Scientist: The target is a putative bacterial phosphoribosyl transferase domain: MFRDRFEAGRQLAERLRDLTGTPAIVLALPRGGVLVGYEIARSLHIPLDVILTRKIGAPFNPEYAIGVVAENGFVSVNEEEIRLGIATREYIERIVPKLMAELERRRQLYRGGRPLPDLTGKTAILVDDGVATGFTMLGAIAAVREQHPEHIVVALPVAPPSTVERLRREVDRVEVLIAPEPLDGVGAWYEDFHQATDEEVLELLERARADRAEPNGSSAKGEK

The starting minibinder is: MKLSEEEKKELEKALKELEEAYKKGKPFIYFFKNGNFAAYFNPKLGSLEEQKRKLENLFEIYAR

Predicted complex (target, then binder):
Amino acid sequence: MFRDRFEAGRQLAERLRDLTGTPAIVLALPRGGVLVGYEIARSLHIPLDVILTRKIGAPFNPEYAIGVVAENGFVSVNEEEIRLGIATREYIERIVPKLMAELERRRQLYRGGRPLPDLTGKTAILVDDGVATGFTMLGAIAAVREQHPEHIVVALPVAPPSTVERLRREVDRVEVLIAPEPLDGVGAWYEDFHQATDEEVLELLERARADRAEPNGSSAKGEK
Amino acid sequence: MKLSEEEKKELEKALKELEEAYKKGKPFIYFFKNGNFAAYFNPKLGSLEEQKRKLENLFEIYAR
Repeated sequence: MFRDRFEAGRQLAERLRDLTGTPAIVLALPRGGVLVGYEIARSLHIPLDVILTRKIGAPFNPEYAIGVVAENGFVSVNEEEIRLGIATREYIERIVPKLMAELERRRQLYRGGRPLPDLTGKTAILVDDGVATGFTMLGAIAAVREQHPEHIVVALPVAPPSTVERLRREVDRVEVLIAPEPLDGVGAWYEDFHQATDEEVLELLERARADRAEPNGSSAKGEK
Repeated sequence: MKLSEEEKKELEKALKELEEAYKKGKPFIYFFKNGNFAAYFNPKLGSLEEQKRKLENLFEIYAR
């Protein structure tokens, strides 16, 4: 049980201390992942940015996820849903442009329209406040892989064991603080799991950016 | 790039389709043959040259 996402991020930062000051970047899944990621980025003295994905919902039930779209246009569709005839190419061609429009709006909001940074020679640390099935994290991994990082690390406060095992097969390193079974919802593992707002996310991103813009590292400008 | 001759032919075909869609100002989705991966392209997302490089990179990843 974590007090909040900031505490969880500080505990993850301890697990990741070997990456302090290395060529690494935290890429957090908004909104809640940014609270966790901010503490990691601050503790390790590395940049913070977002990574944007959206679940693809089934035609008959938008809450039933059949795949994921990432901000760079990568699409992943569950093979079983393809076999069952749920995730047809016609449906994907119809829904993906709509999801991409939403992702472009989010990219404008959080990153001023800039694309994902060049990750050549860098370690990408992908962060969320927790995952259940891992669809959005798997989409984030695929998007980051296109940026040619040297290593991909996944850092999560909470995820079920089956999802942790799957993620370990996809990336170089997975750090998970709590692996409950059953998960019973990500929020059940936090005392404070308030709905993170766009304003909070933007403030944390700006604070992280301001900390990094200092030529001699002497100022805590933008710290709140 | 470790593409077979067949994969190189597929890439050339995909690049032509991307360029045609780009010239028309239309989005384009390429589906990889394994069935569960695709890529979305749109002229509003960047230059044709950038999007061609993206498609080439994806072939390297998903064509193995």

The structures, and whether a mutation strengthens, weakens or maintains binding, are computed rather than measured.

Does the binder with Phe37Tyr, Tyr40Phe and Lys54Leu show enhanced affinity over the starting template?

Colleague: No, predicted affinity is comparable, so the template stays. Binder Tyr37 still rests against target Phe74 and Ser76. Binder Phe40 keeps the backbone hydrogen bond to target Gly73 and the packing against Val96, Pro97 and Met100, suggesting that the hydroxyl is dispensable. Binder Leu54 trades a hydrogen bond to target Asn72 for packing against Asn72 and Glu146.

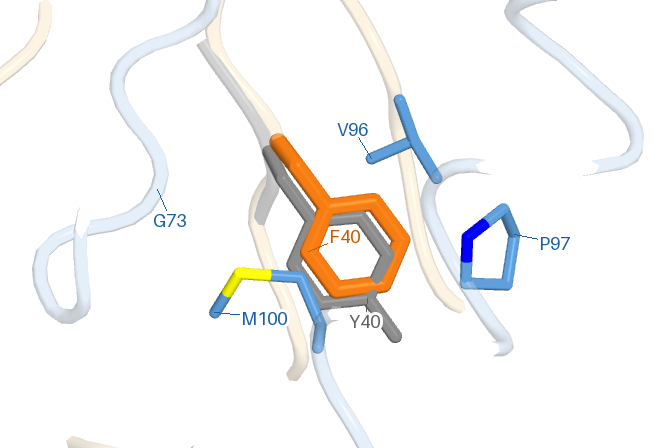
Tyr40Phe, with the old side chain gray, the new one orange, and target Gly73, Val96, Pro97 and Met100 blue. Only one of the repeated predictions is pictured each time, with dashes for its possible hydrogen bonds; the text goes by what most predictions agree on, which may be fewer bonds.

Scientist: Would Ile29Tyr, Asn36Phe, Ala38Tyr and Tyr40His be a step backward?

Colleague: Yes, predicted binding worsens sharply. In the template, positions 36, 38 and 40 pair backbone to backbone with target Val77, Val75 and Gly73, as in a beta sheet. Added bulk may disrupt that pairing, but no reliable structure emerges to show it.

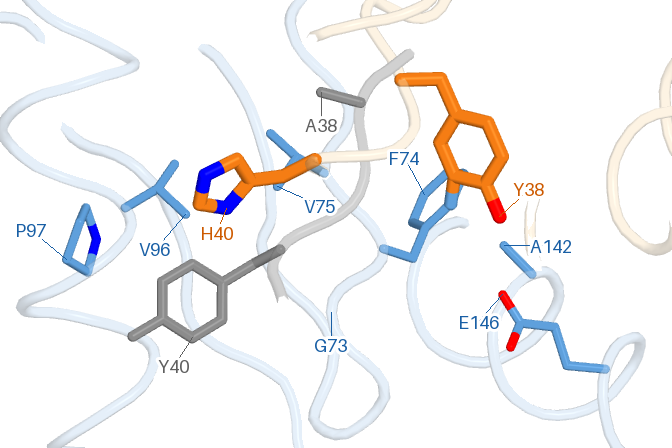
Tyr40His and Ala38Tyr near target Gly73, Phe74, Val75 and Val96.

Scientist: Could Ala38Val, Asn57Ser and Ala63Gly cost the binder some grip?

Colleague: Yes, the modelled grip loosens greatly. The template's Ala38 sits against target Val75, its Asn57 hydrogen-bonds to target His148, and its Ala63 makes no lasting contact. Branched valine might crowd the paired strands, though the variant's placement is uncertain.

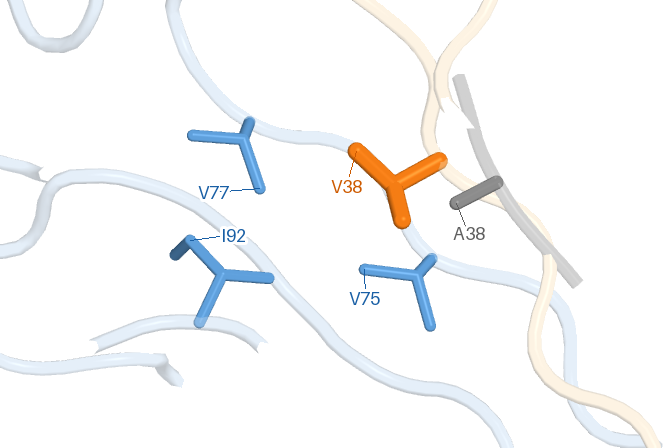
Ala38Val with target Val75, Val77 and Ile92.

Scientist: Are Asn36Tyr, Ala38Tyr, Ala39His and Tyr40Met harmful or helpful to the complex?

Colleague: Very harmful, by prediction. They alter all three pairing positions, plus binder Ala39, which only grazes target Gly73. Without a trustworthy model of the complex, no single mutation can be blamed.

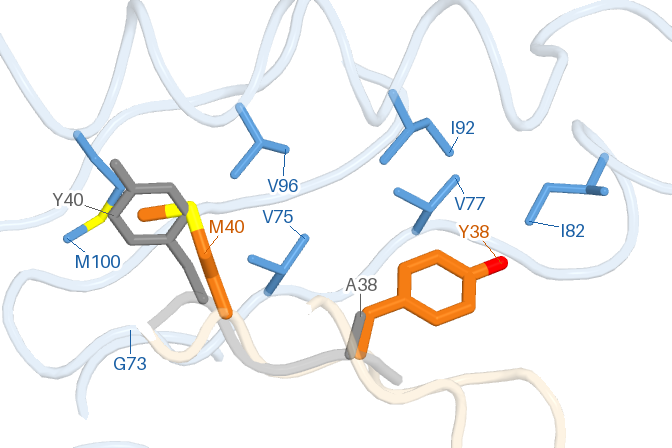
Tyr40Met and Ala38Tyr beside target Gly73, Val75, Val96 and Met100.

Scientist: What's the binding outcome of Phe31Arg, Gly35Ala and Asn57His?

Colleague: A large predicted reduction. The template's Phe31 lies against Arg89, Ile92 and Glu93 on a target helix. Arginine would remove that aromatic surface and could repel target Arg89, but the new contacts are unresolved.

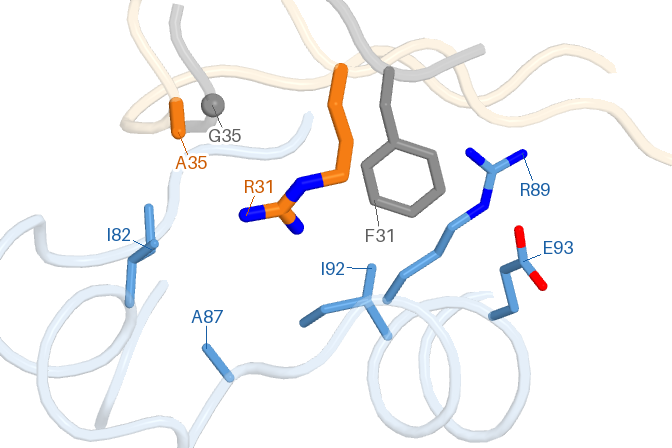
Phe31Arg and Gly35Ala with target Ile82, Arg89, Ile92 and Glu93.

Scientist: Do Glu7Ala, Asn36Gly, Phe37Asn and Leu45Lys enhance affinity over the template?

Colleague: Yes, predicted affinity is enhanced, and all four enter the template. Binder Lys45 keeps leucine's packing against target Glu104 and adds a salt bridge. Binder Gly36 stops packing against target Glu79 but retains the bond to Val77, while binder Gly35 gains a backbone hydrogen bond to Glu79, perhaps through added loop flexibility. Binder Asn37 touches target Phe74 but loses Ser76, and position 7 still has no stable contact. The gain belongs to the set.

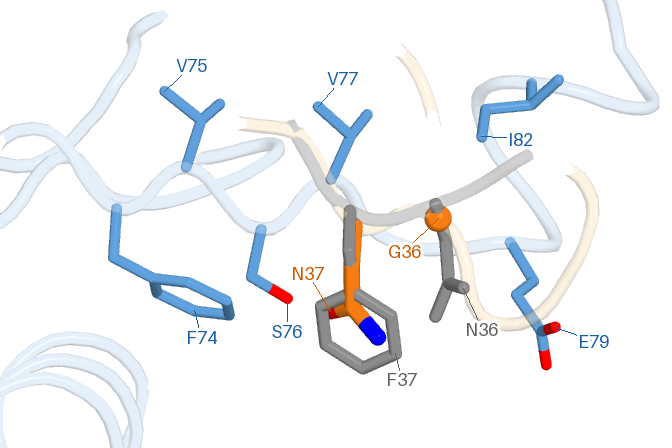
Asn36Gly and Phe37Asn near target Phe74, Ser76, Val77 and Glu79.

Scientist: Would Phe31Val, Lys45Met, Lys54Glu and Asn57Phe set this binder back?

Colleague: Yes, computed binding becomes far worse. On the target helix, the smaller Val31 reaches only Arg89. Binder Met45 loses the salt bridge and shifts to target Asn72 and Met100, while binder Glu54 brings a like charge near target Glu146. These costs plausibly outweigh binder Phe57's new packing against target Arg145 and Glu146.

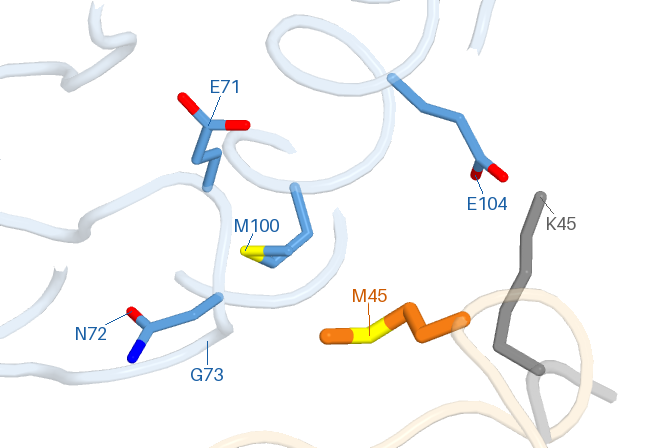
Lys45Met with target Asn72, Met100 and Glu104.

Scientist: Could Ala38Trp, Ala39His and Tyr40Gln weaken the binder's hold?

Colleague: Yes, the predicted hold is much looser. No dependable arrangement emerges, but tryptophan may not fit against target Val75, and polar glutamine seems ill suited to the hydrophobic patch that binder Tyr40 covers.

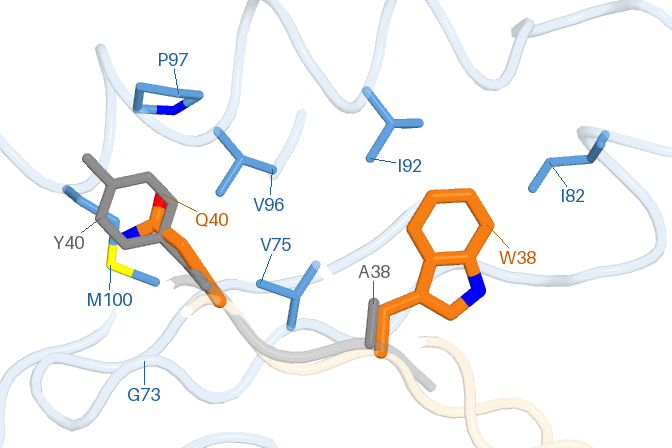
Tyr40Gln and Ala38Trp beside target Val75, Val96, Pro97 and Met100.

Scientist: Do Ile29Leu, Lys54Gln and Tyr62Met harm or help?

Colleague: Neither; they are roughly neutral in the predictions, and the template stands. Binder Leu29 keeps target Glu93 and exchanges Val96 for Ile92. Binder Gln54 preserves the hydrogen bond to target Asn72's backbone, and binder Met62 still meets target Phe74. Each apparently does much the same job as its predecessor.

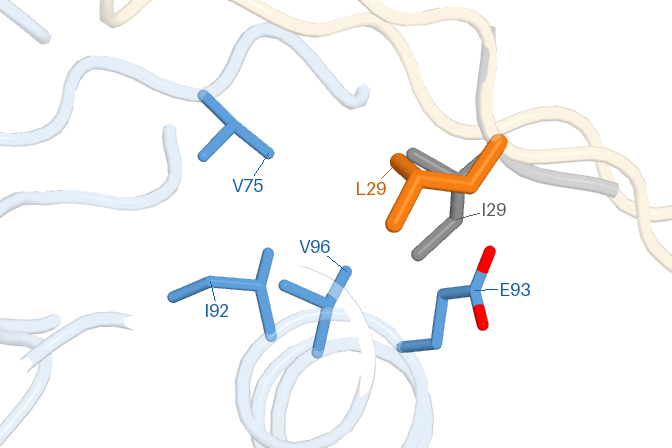
Ile29Leu with target Val75, Ile92, Glu93 and Val96.

Scientist: What happens to binding with Gly36Trp, Tyr40His, Ile61Asn and Tyr62Arg?

Colleague: A steep reduction is predicted. The binder cannot be placed with confidence, so the cause is unclear. One possibility is poorer hydrophobic packing where its two tyrosines normally meet target Phe74, Val96, Pro97 and Met100.

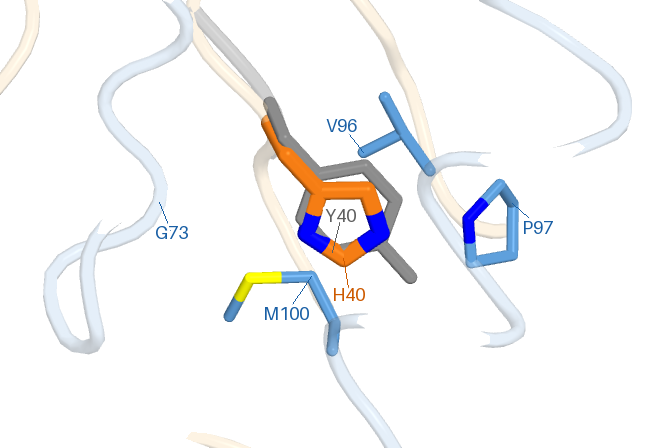
Tyr40His near target Gly73, Val96, Pro97 and Met100.

Scientist: Does the variant with Phe31Val, Asn37His and Lys54Thr show enhanced affinity?

Colleague: No, expected affinity is greatly diminished. Binder Val31 gains a backbone hydrogen bond to target Arg89 but again loses Ile92, and the short Thr54 loses the bond to target Asn72. Binder His37 regains target Ser76, evidently without compensating.

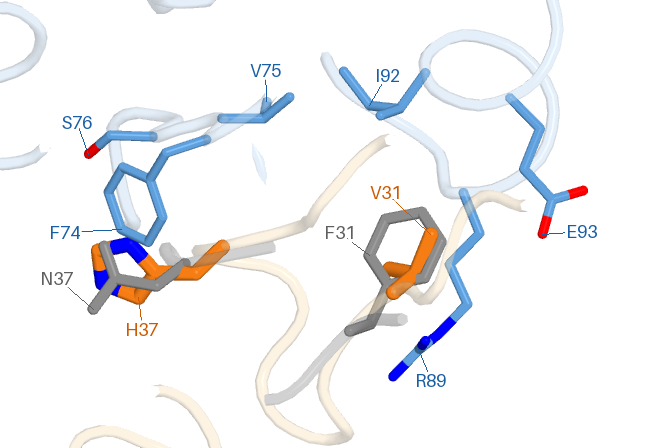
Phe31Val and Asn37His with target Phe74, Ser76, Arg89 and Ile92.

Scientist: Would Phe31Trp, Gly35Tyr and Tyr62Lys be a step backward?

Colleague: Yes, modelled binding worsens. Binder Trp31 still covers target Arg89 and Ile92 and hydrogen-bonds to Glu93. However, binder Tyr35 replaces the hydrogen bond to target Glu79 with packing, binder Lys62 lets go of target Phe74, and the salt bridge from position 45 disappears. Any of these could contribute.

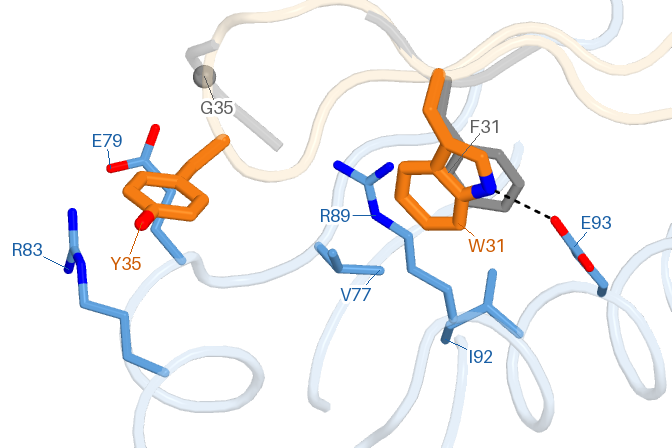
Phe31Trp and Gly35Tyr beside target Glu79, Arg89, Ile92 and Glu93.

Scientist: Could Ile29Val, Gly35Asn, Ala39Asn and Tyr40Met cost some grip?

Colleague: Yes, a great deal, by prediction. The template's Ile29 and Tyr40 both touch target Val96, so shortening one and removing the other's ring may uncover that patch. The modelled complex is too uncertain to confirm this.

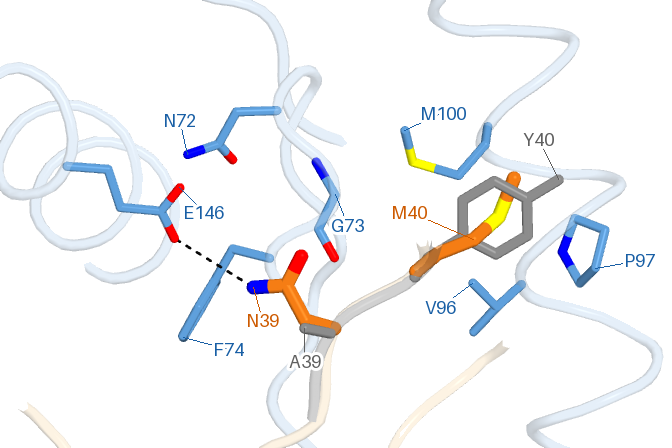
Tyr40Met and Ala39Asn near target Gly73, Phe74, Val96 and Met100.

Scientist: Are Gly36Asn, Ala39Val and Leu58Phe harmful or helpful?

Colleague: Helpful, the predictions say, and all three join the template. The binder's restored Asn36 adds a second hydrogen bond to target Val77's backbone. Where leucine touches only target Glu146, binder Phe58 also reaches Asn72 and Phe74, while binder Val39 merely brushes the target. Binder Asn57 gains a hydrogen bond to target Glu146, and binder Ile61 meets target Arg145. Together these seem to outweigh losing the bond from binder Gly35 to target Glu79.

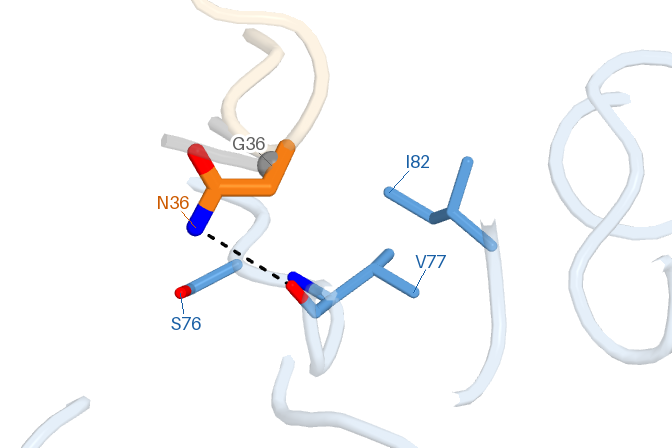
Gly36Asn with target Ser76, Val77 and Ile82.

Scientist: What's the outcome of Asn36Val, Ala38Leu, Lys45His and Tyr62Met?

Colleague: A reduction in predicted binding. The strands stay paired, and binder His45 and Met62 still touch target Glu104 and Phe74, respectively. But valine cannot make asparagine's extra hydrogen bond, and binder Ile29, Phe31 and Tyr40 lose packing against target Val96, Ile92 and Gly73, respectively. Binder Leu38, resting on target Val75, may be wedging the surfaces apart.

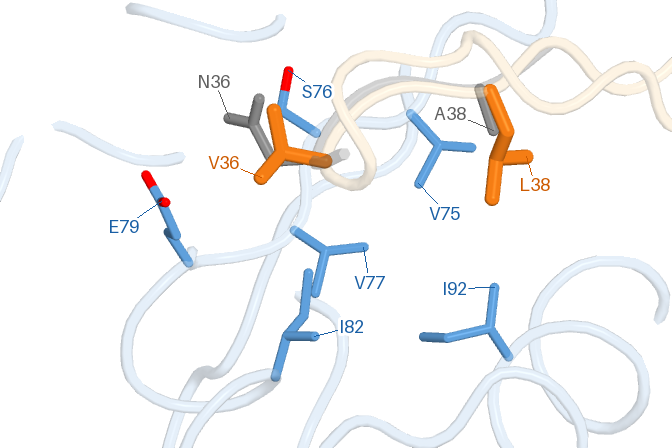
Asn36Val and Ala38Leu beside target Val75, Val77, Glu79 and Ile82.

Scientist: Do Phe31Tyr, Asn37Phe, Ala38Val and Tyr62Phe enhance affinity?

Colleague: No, computed affinity falls sharply, with no credible bound structure. Phenylalanine cannot make the hydrogen bond from the template's Asn37 to target Ser76, though the starting binder accommodates it. Ala38Val is a suspect again, but is never tested alone.

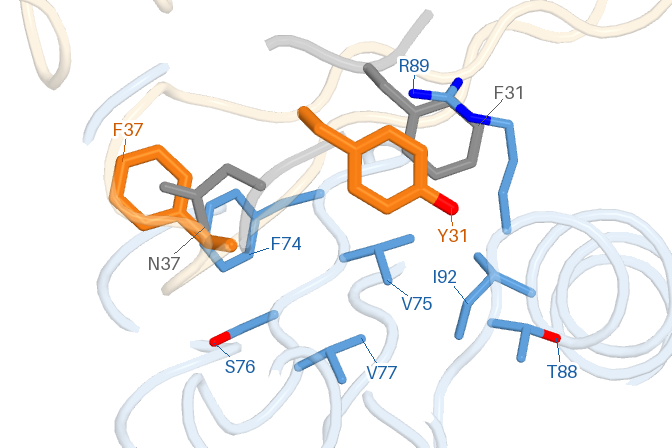
Phe31Tyr and Asn37Phe with target Phe74, Ser76, Arg89 and Ile92.

Scientist: Which design is best overall?

Colleague: The template carrying Glu7Ala, Phe37Asn, Ala39Val, Leu45Lys and Leu58Phe, with position 36 back to asparagine. It is predicted to bind far better than the start, through a confidently modelled interface: MKLSEEAKKELEKALKELEEAYKKGKPFIYFFKNGNNAVYFNPKKGSLEEQKRKLENFFEIYAR

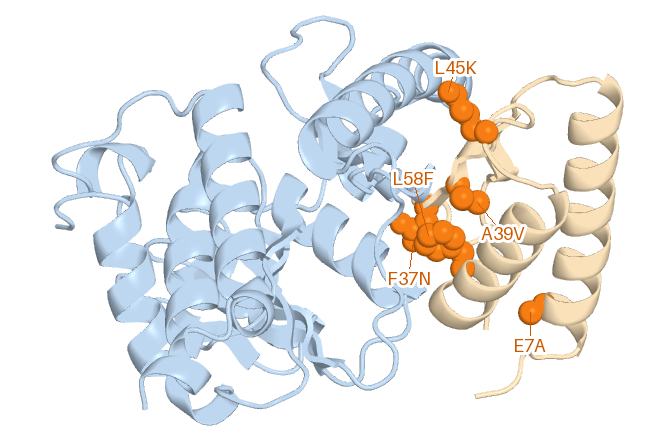
The final complex, with the target pale blue, the binder pale orange and side chains differing from the start as orange spheres.

Scientist: What does this target want from a binder?

Colleague: The predictions favor backbone pairing with target Gly73, Val75 and Val77, through an aromatic binder residue at 40, a small alanine at 38 and a hydrogen-bonding asparagine at 36. They favor hydrophobic cover from binder Ile29, Phe31 and Tyr40 along the target helix from Arg89 to Met100, and binder Phe58 and Tyr62 against target Phe74.

Around that core, binder Asn37, Lys54 and Asn57 supply hydrogen bonds to target Ser76, Asn72, Glu146 and His148. Binder Lys45 lies against target Glu104, although its salt bridge does not persist.

Since mutations always come in groups, the warnings are inferences: the predictions disfavor enlarging binder position 38, shrinking 31, straying from tyrosine or phenylalanine at 40, putting positive charge at 62, or placing negative charge beside target Glu146.